Reading a nanobody interface on ribosomal protein bS6

The binder covers one face of the β-sheet of small ribosomal subunit protein bS6, along with neighbouring loops, a surface that mixes hydrophobic and charged side chains. Nothing here was measured in a lab: the structures are computed, and each effect is judged from those predictions.

Target: MRHYEVMVILDPDLEERAVSPLIETFLAVVRNGGGKVEKVDTWGRRRLSYEINKKPEGIYSVIDINATPDVVKELDRQLNLNESVLRTKVLRPETH

Starting nanobody: QVQLVESGGGLVQAGGSLKVSCAASGRSVDDLTMAWFRQAPGKEREFVSGIQWEGLTEYADSVKGRFTISRDNTKNTVSLQMDSLKPEDTAVYYCAASTRFYRTISSPSLYSYWGQGTQVTVSS

Predicted structure:
């Protein structure tokens, strides 16, 4: 089990009410793989420096989890398959 | 551990341009929150600009429209292009880094890694 921060950029055309249910589907991937979700922090819309899929902004959410590398790999795979997910980034914060 | 080395400082006339760069080692700049701070003699260190993954950038109001922060993953550097320089921009410019994402990145307390600084002097 290791701590990961996962940043997700979602399609800005999503209705506000659709954001949390979508995120919950990805949290289920973590929990079903035996991981633990520590925090979900949705920042809201932010302007992108470049367009992604012709979109000049995205909805940012940061998810703190404790999971195995295999669970994180599966989460990243599922995120990359979803058409409402523009980008993902997985960080391992300072380990100490 | 992350190590940061600034370069590119110098003397420039008001209205001129200068680019400062920060070379990171130990971790990809793509995996860091990075920022520039500056400090003039007798003043506190102040936020100039910062960048997080996927082009999330912030600028202090005093530099918006004149300064541009950018990232080069090939060189593992973050750079600050400074245009329309004013004497008030004279300072030592410090590069800082954190291994986490933040909603706002302007507080110096967020950063665990700091460079030694590079002097920028703008003459009238």
């Amino acid at each position: 089990m290791r701590h990961y921060e996962v940043m997700v950029i979602l399609d800005p055309d999503l209705e506000e009410r659709a954001v949390s249910p979508l995120i919950e589907t990805f949290l289920a991937v973590v929990r079903n793989g035996g991981g633990k979700v520590e925090k979900v922090d949705t920042w809201g819309r932010r302007r992108l420096s470049y367009e992604i899929n012709k979109k000049p902004e995205g909805i940012y959410s940061v998810i703190d989890i404790n999971a195995t590398p295999d669970v994180v790999k599966e989460l990243d795979r599922q995120l990359n398959l979803n058409e409402s997910v523009l980008r993902t980034k997985v960080l391992r914060p300072e380990t100490h | 551990q992350v190590q940061l080395v600034e370069s590119g400082g110098g003397l420039v006339q008001a209205g001129g341009s200068l680019k400062v760069s920060c070379a990171a080692s130990g971790r990809s700049v793509d995996d860091l929150t990075m920022a520039w701070f500056r400090q003039a003699p007798g003043k506190e260190r102040e936020f100039v600009s910062g960048i997080q993954w996927e082009g999330l950038t912030e600028y202090a109001d005093s530099v918006k429209g004149r300064f541009t922060i950018s990232r080069d993953n090939t060189k593992n550097t973050v750079s600050l292009q400074m245009d329309s320089l004013k004497p008030e921009d004279t300072a030592v410019y410090y590069c800082a880094a954190s291994t986490r994402f933040y909603r706002t990145i302007s507080s110096p307390s967020l950063y665990s890694y700091w460079g030694q600084g590079t002097q920028v002097t703008v003459s009238s």

Numbering is sequential along each chain rather than by an antibody scheme. All changes are in the binder, and each design is compared with the baseline, the best design so far.

Problem. What do L56→Q in CDR2 and R100→Y and F101→Y in CDR3 do together?

Solution. The design is predicted to bind much more weakly. In the baseline, L56 rests against the target's W43, R46 and Y60, R100 forms salt bridges with its E5 and D64, and F101 lies among its M7, W43, K89 and L91. Losing charge pairing and adding polarity to greasy contacts could both hurt, but no reliable pose emerges to check.

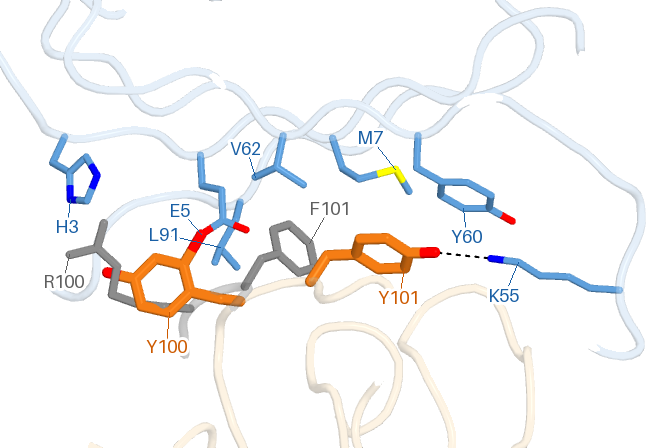
F101→Y and R100→Y near the target's E5, M7 and L91, with old side chains gray, new ones orange and target residues blue. These views use one predicted model apiece and draw its polar contacts as dashes; a bond that most other predictions lack is treated as absent in the text.

Problem. How does D31→E in CDR1 fare with L56→W and F101→L?

Solution. Predicted binding is weaker. E31 lacks the salt bridge D31 made with the target's K89, W56 keeps only the target's R46, and the smaller L101 no longer reaches its W43 or K89. Any of these losses may contribute.

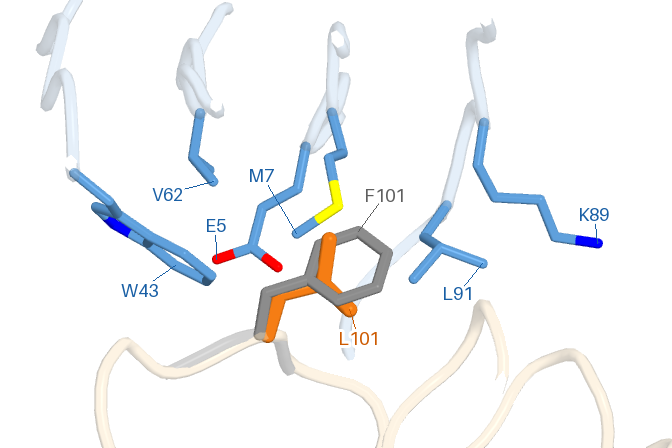
F101→L beside the target's M7, W43, K89 and L91.

Problem. What follows from D31→E with R100→K and Y102→T in CDR3?

Solution. This design is predicted to bind more weakly. Its placement is uncertain, so the new contacts are unknown. Y102 only grazed the target's W43, whereas D31 and R100 made salt bridges, which may need the right reach and shape as well as charge.

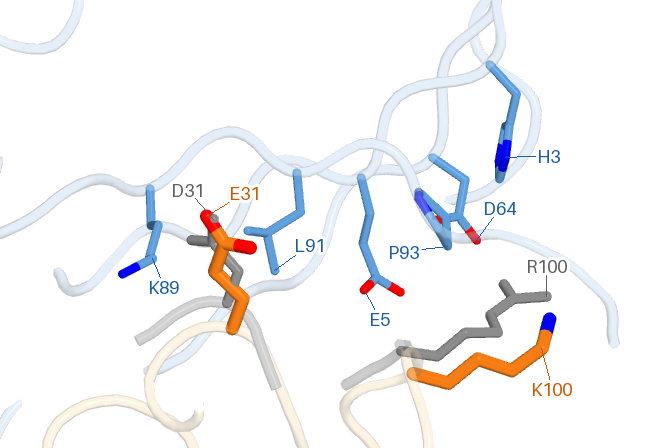
R100→K and D31→E with the target's E5, D64 and K89.

Problem. What about E54→D in CDR2 with F101→T and R103→Y in CDR3?

Solution. Predicted binding is about the same. D54 trades the target's R87 for hydrogen bonds with its S49 and Y60. T101 loses much of the ring's packing but adds a hydrogen bond to the target's E5. Y103 gives up a salt bridge with the target's D41 while lying against its W43 and R46. Gains may offset losses, and the baseline stays.

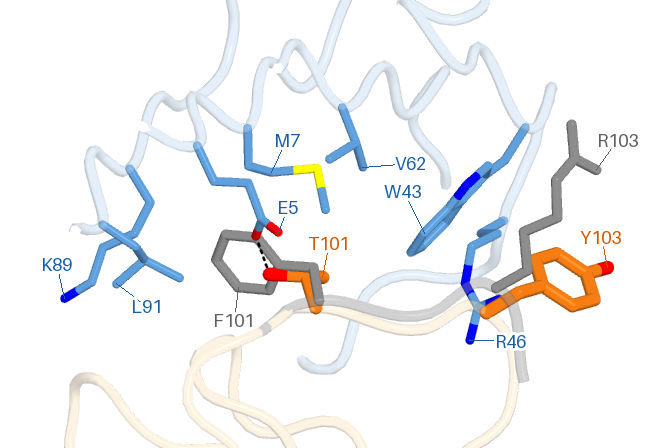
F101→T and R103→Y among the target's E5, M7, W43 and R46.

Problem. What does E58→D in CDR2 do alone?

Solution. Binding is predicted to weaken. Neither side chain touches the target consistently, so the contacts do not explain it.

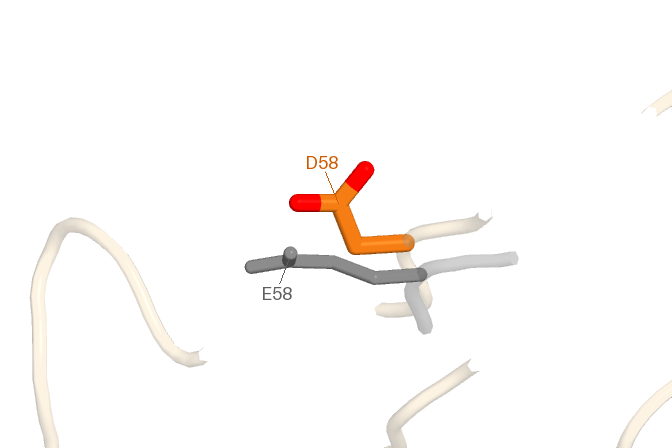
E58→D, with no target residue near enough to draw.

Problem. How do D30→M in CDR1 and T99→G and R103→K in CDR3 work out?

Solution. The prediction is weaker binding. M30 cannot keep the salt bridge with the target's K89. G99 loses threonine's packing on the target's P93 and E94 and may loosen the loop. K103 stays on the target's W43 but lets go of its D41 and T42. The blame cannot be divided.

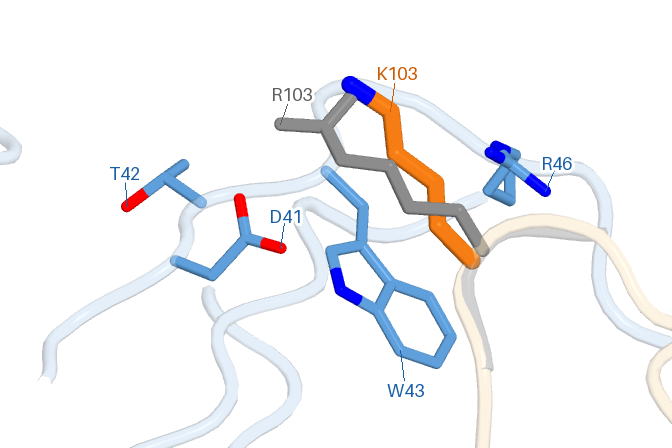
R103→K by the target's D41, T42, W43 and R46.

Problem. What happens with R27→D in CDR1, G55→N in CDR2 and T99→R?

Solution. Together they are predicted to bind more weakly. D27 loses the hydrogen bond to the backbone of the target's R92, and the long R99 leaves the target's P93 and E94 for its H96. N55 gains a hydrogen bond to the target's S49, apparently too little to compensate.

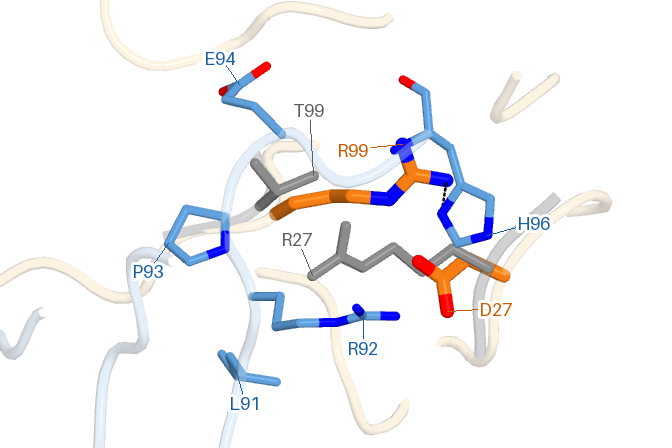
T99→R and R27→D along the target's R92, P93, E94 and H96.

Problem. What does G55→S do by itself?

Solution. Predicted binding hardly moves, and the baseline stands. Glycine only brushed the target's S49, and serine adds a backbone hydrogen bond there. Meanwhile the binder's W53 shifts from the target's R87, T88 and K89 toward its V8 and Y60, perhaps cancelling the gain.

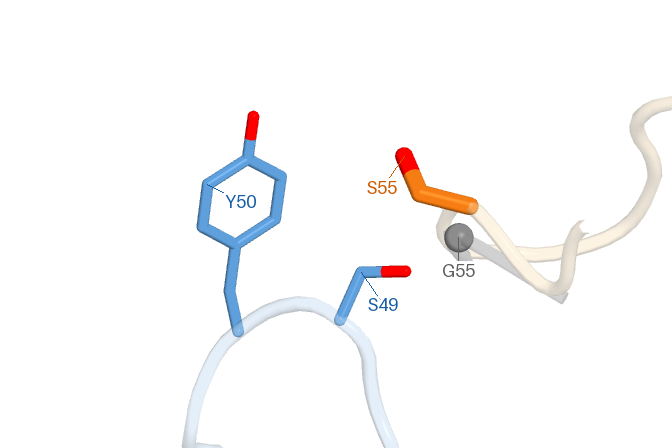
G55→S next to the target's S49 and Y50.

Problem. What is the effect of R27→Q alone?

Solution. The nanobody is predicted to bind more weakly. Glutamine merely skims the target's T95, and the hydrogen bond to its R92 backbone is gone. Arginine's length and charged tip probably matter, which also fits the aspartate design.

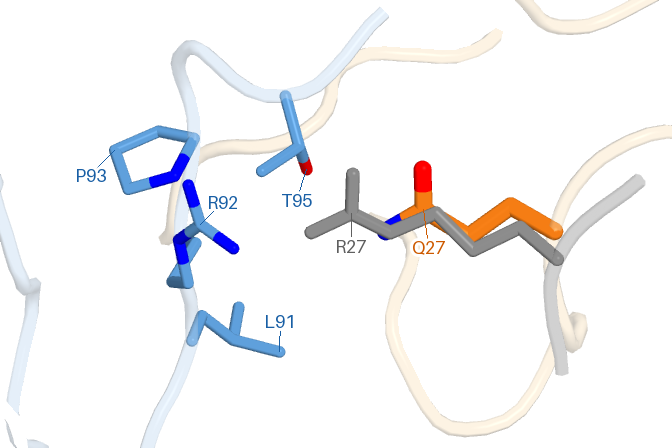
R27→Q near the target's R92 and T95.

Problem. How does Q52→R in CDR2 compare?

Solution. No real difference in binding is predicted, so it is not kept. Q52 scarcely met the target's W43, and arginine brings a like charge near its R46. New packing of the binder's F101 on the target's E5 and V62 may balance that.

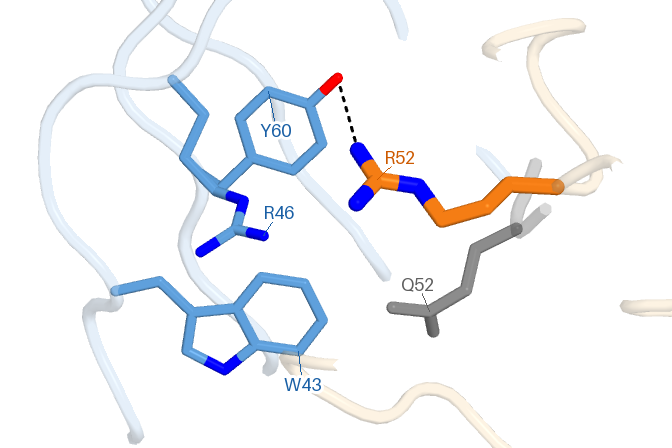
Q52→R with the target's W43, R46 and Y60.

Problem. What does R100→D do alone?

Solution. Far weaker binding is predicted, with no dependable pose. An acid replaces the arginine that paired with the target's acidic E5 and D64, probably turning attraction into repulsion. Here the loss traces to position 100 alone.

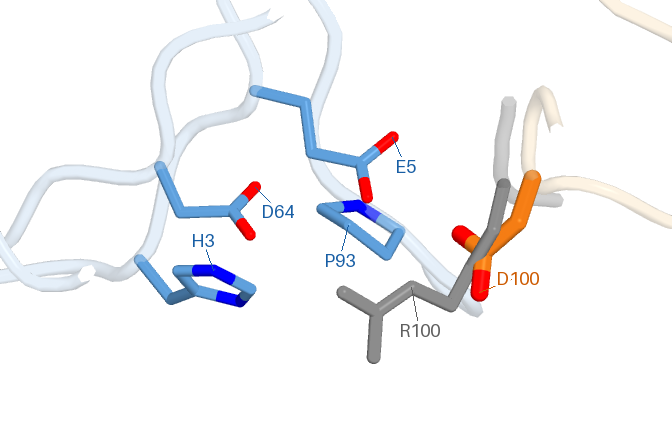
R100→D near the target's E5, D64 and P93.

Problem. What comes of G55→L?

Solution. This design is predicted to bind more tightly and becomes the baseline. Leucine packs against the target's Y50, I52 and R87, while backbone hydrogen bonds form with its S49. A larger nonpolar side chain seems to fill space that glycine left empty and serine could not reach.

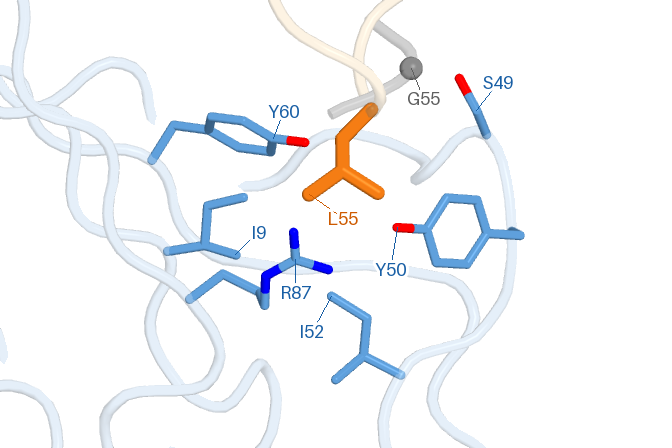
G55→L among the target's S49, Y50, I52 and R87.

Problem. What results from D31→E, R100→M and R103→I?

Solution. Predicted binding falls sharply, and the model finds no trustworthy placement. Methionine and isoleucine cannot form the arginines' salt bridges with the target's E5 and D41, a plausible cause, though E31 may also disturb the pairing with its K89.

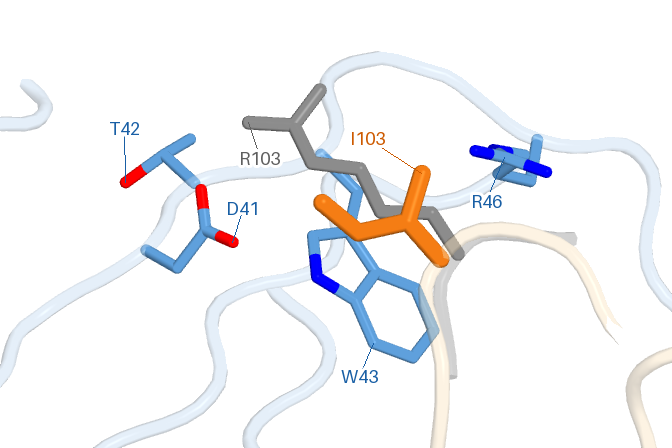
R103→I by the target's D41, W43 and R46.

Problem. How does E54→D fare with Y102→S and S107→R in CDR3?

Solution. Tighter binding is predicted, and all three changes carry forward. D54 exchanges the target's Y50 and R87 for a backbone hydrogen bond with its S49. Position 102 still only grazes the target's W43, and 107 makes no lasting contact. The binder's L56 now packs on the target's S49 and F101 on its V6, while L55 is left just brushing S49. The loops may have resettled, but no single change can be credited.

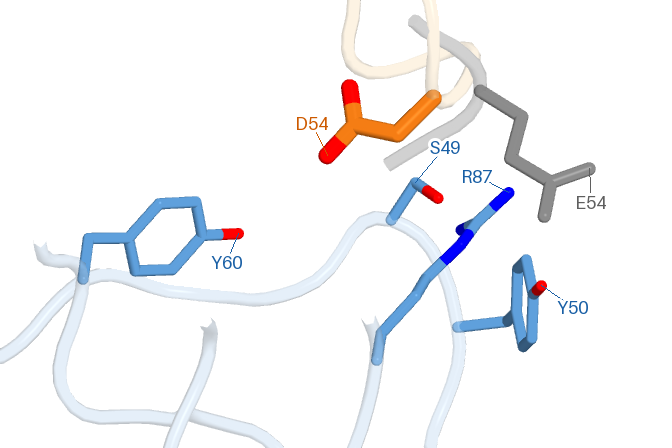
E54→D with the target's S49, Y50, Y60 and R87.

Problem. What do L55→D, T99→G and R103→G do?

Solution. The result is predicted to bind much more weakly. G99 loses its hold on the target's P93, and G103 nearly loses touch with its D41, W43 and R46. Glycines may also make CDR3 too flexible. D55, like the leucine it replaces, hardly contacts the target.

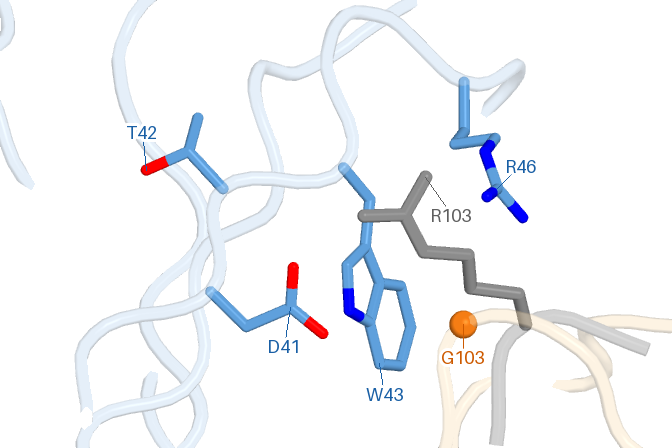
R103→G near the target's D41, W43 and R46.

Problem. What about S28→T in CDR1 with S102→N and Y113→A in CDR3?

Solution. The design is predicted to bind more tightly and is the new baseline. Positions 28 and 113 have no steady contact before or after, and 102 still skims the target's W43. The effect may be indirect: the binder's T99 regains the target's E94, and framework residue V2 makes a backbone hydrogen bond with it.

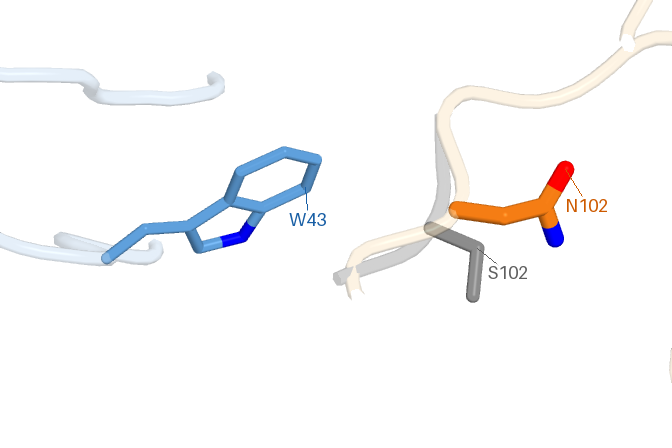
S102→N beside the target's W43.

Problem. What follows from D30→E, R100→S and F101→Y?

Solution. Binding is predicted to be far weaker. E30 gains a salt bridge with the target's K89, and Y101 keeps most of phenylalanine's packing. S100, however, offers the target's E5 only a hydrogen bond in place of a salt bridge and leaves its P93. That is the likeliest cause, though it is not isolated.

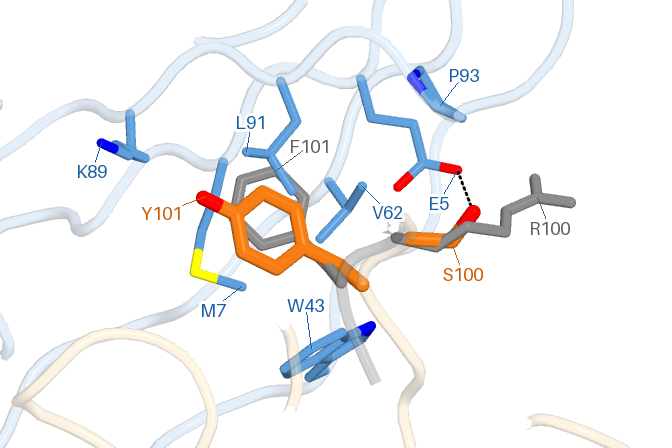
F101→Y and R100→S with the target's E5, M7, V62 and P93.

The best design overall carries S28→T, E54→D, G55→L, Y102→N, S107→R and Y113→A. It is predicted to bind much more tightly than the start, with a confidently modelled interface.

Final nanobody: QVQLVESGGGLVQAGGSLKVSCAASGRTVDDLTMAWFRQAPGKEREFVSGIQWDLLTEYADSVKGRFTISRDNTKNTVSLQMDSLKPEDTAVYYCAASTRFNRTISRPSLYSAWGQGTQVTVSS

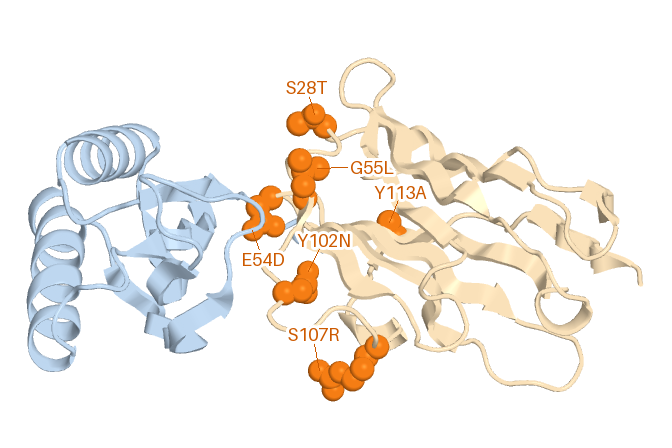
The final complex, with the target pale blue, the binder pale orange and side chains that differ from the start as orange spheres.

The predictions favor arginine at binder position 100, against the target's E5 and P93. Every design replacing it fared worse, even with lysine. They also favor R27 reaching the target's R92 backbone and, on evidence from combined changes only, D31 pairing with its K89 and T99 lying along its P93 and E94.

On the sheet, the favored design sets the aromatic F101 among the target's M7, W43, V62 and L91, and W53 on its I9, R87 and K89. A long or aromatic side chain at 103 covers the target's W43, although threonine at 101 with tyrosine at 103 was tolerated in one combination. Near the target's S49, leucine is favored at 55, even though its packing fades in later models.

The predictions argue against an acid at 100, glutamine at 27, aspartate at 58 and, less certainly, glycine at 99 or 103. An added hydrogen bond or salt bridge does not by itself ensure tighter predicted binding.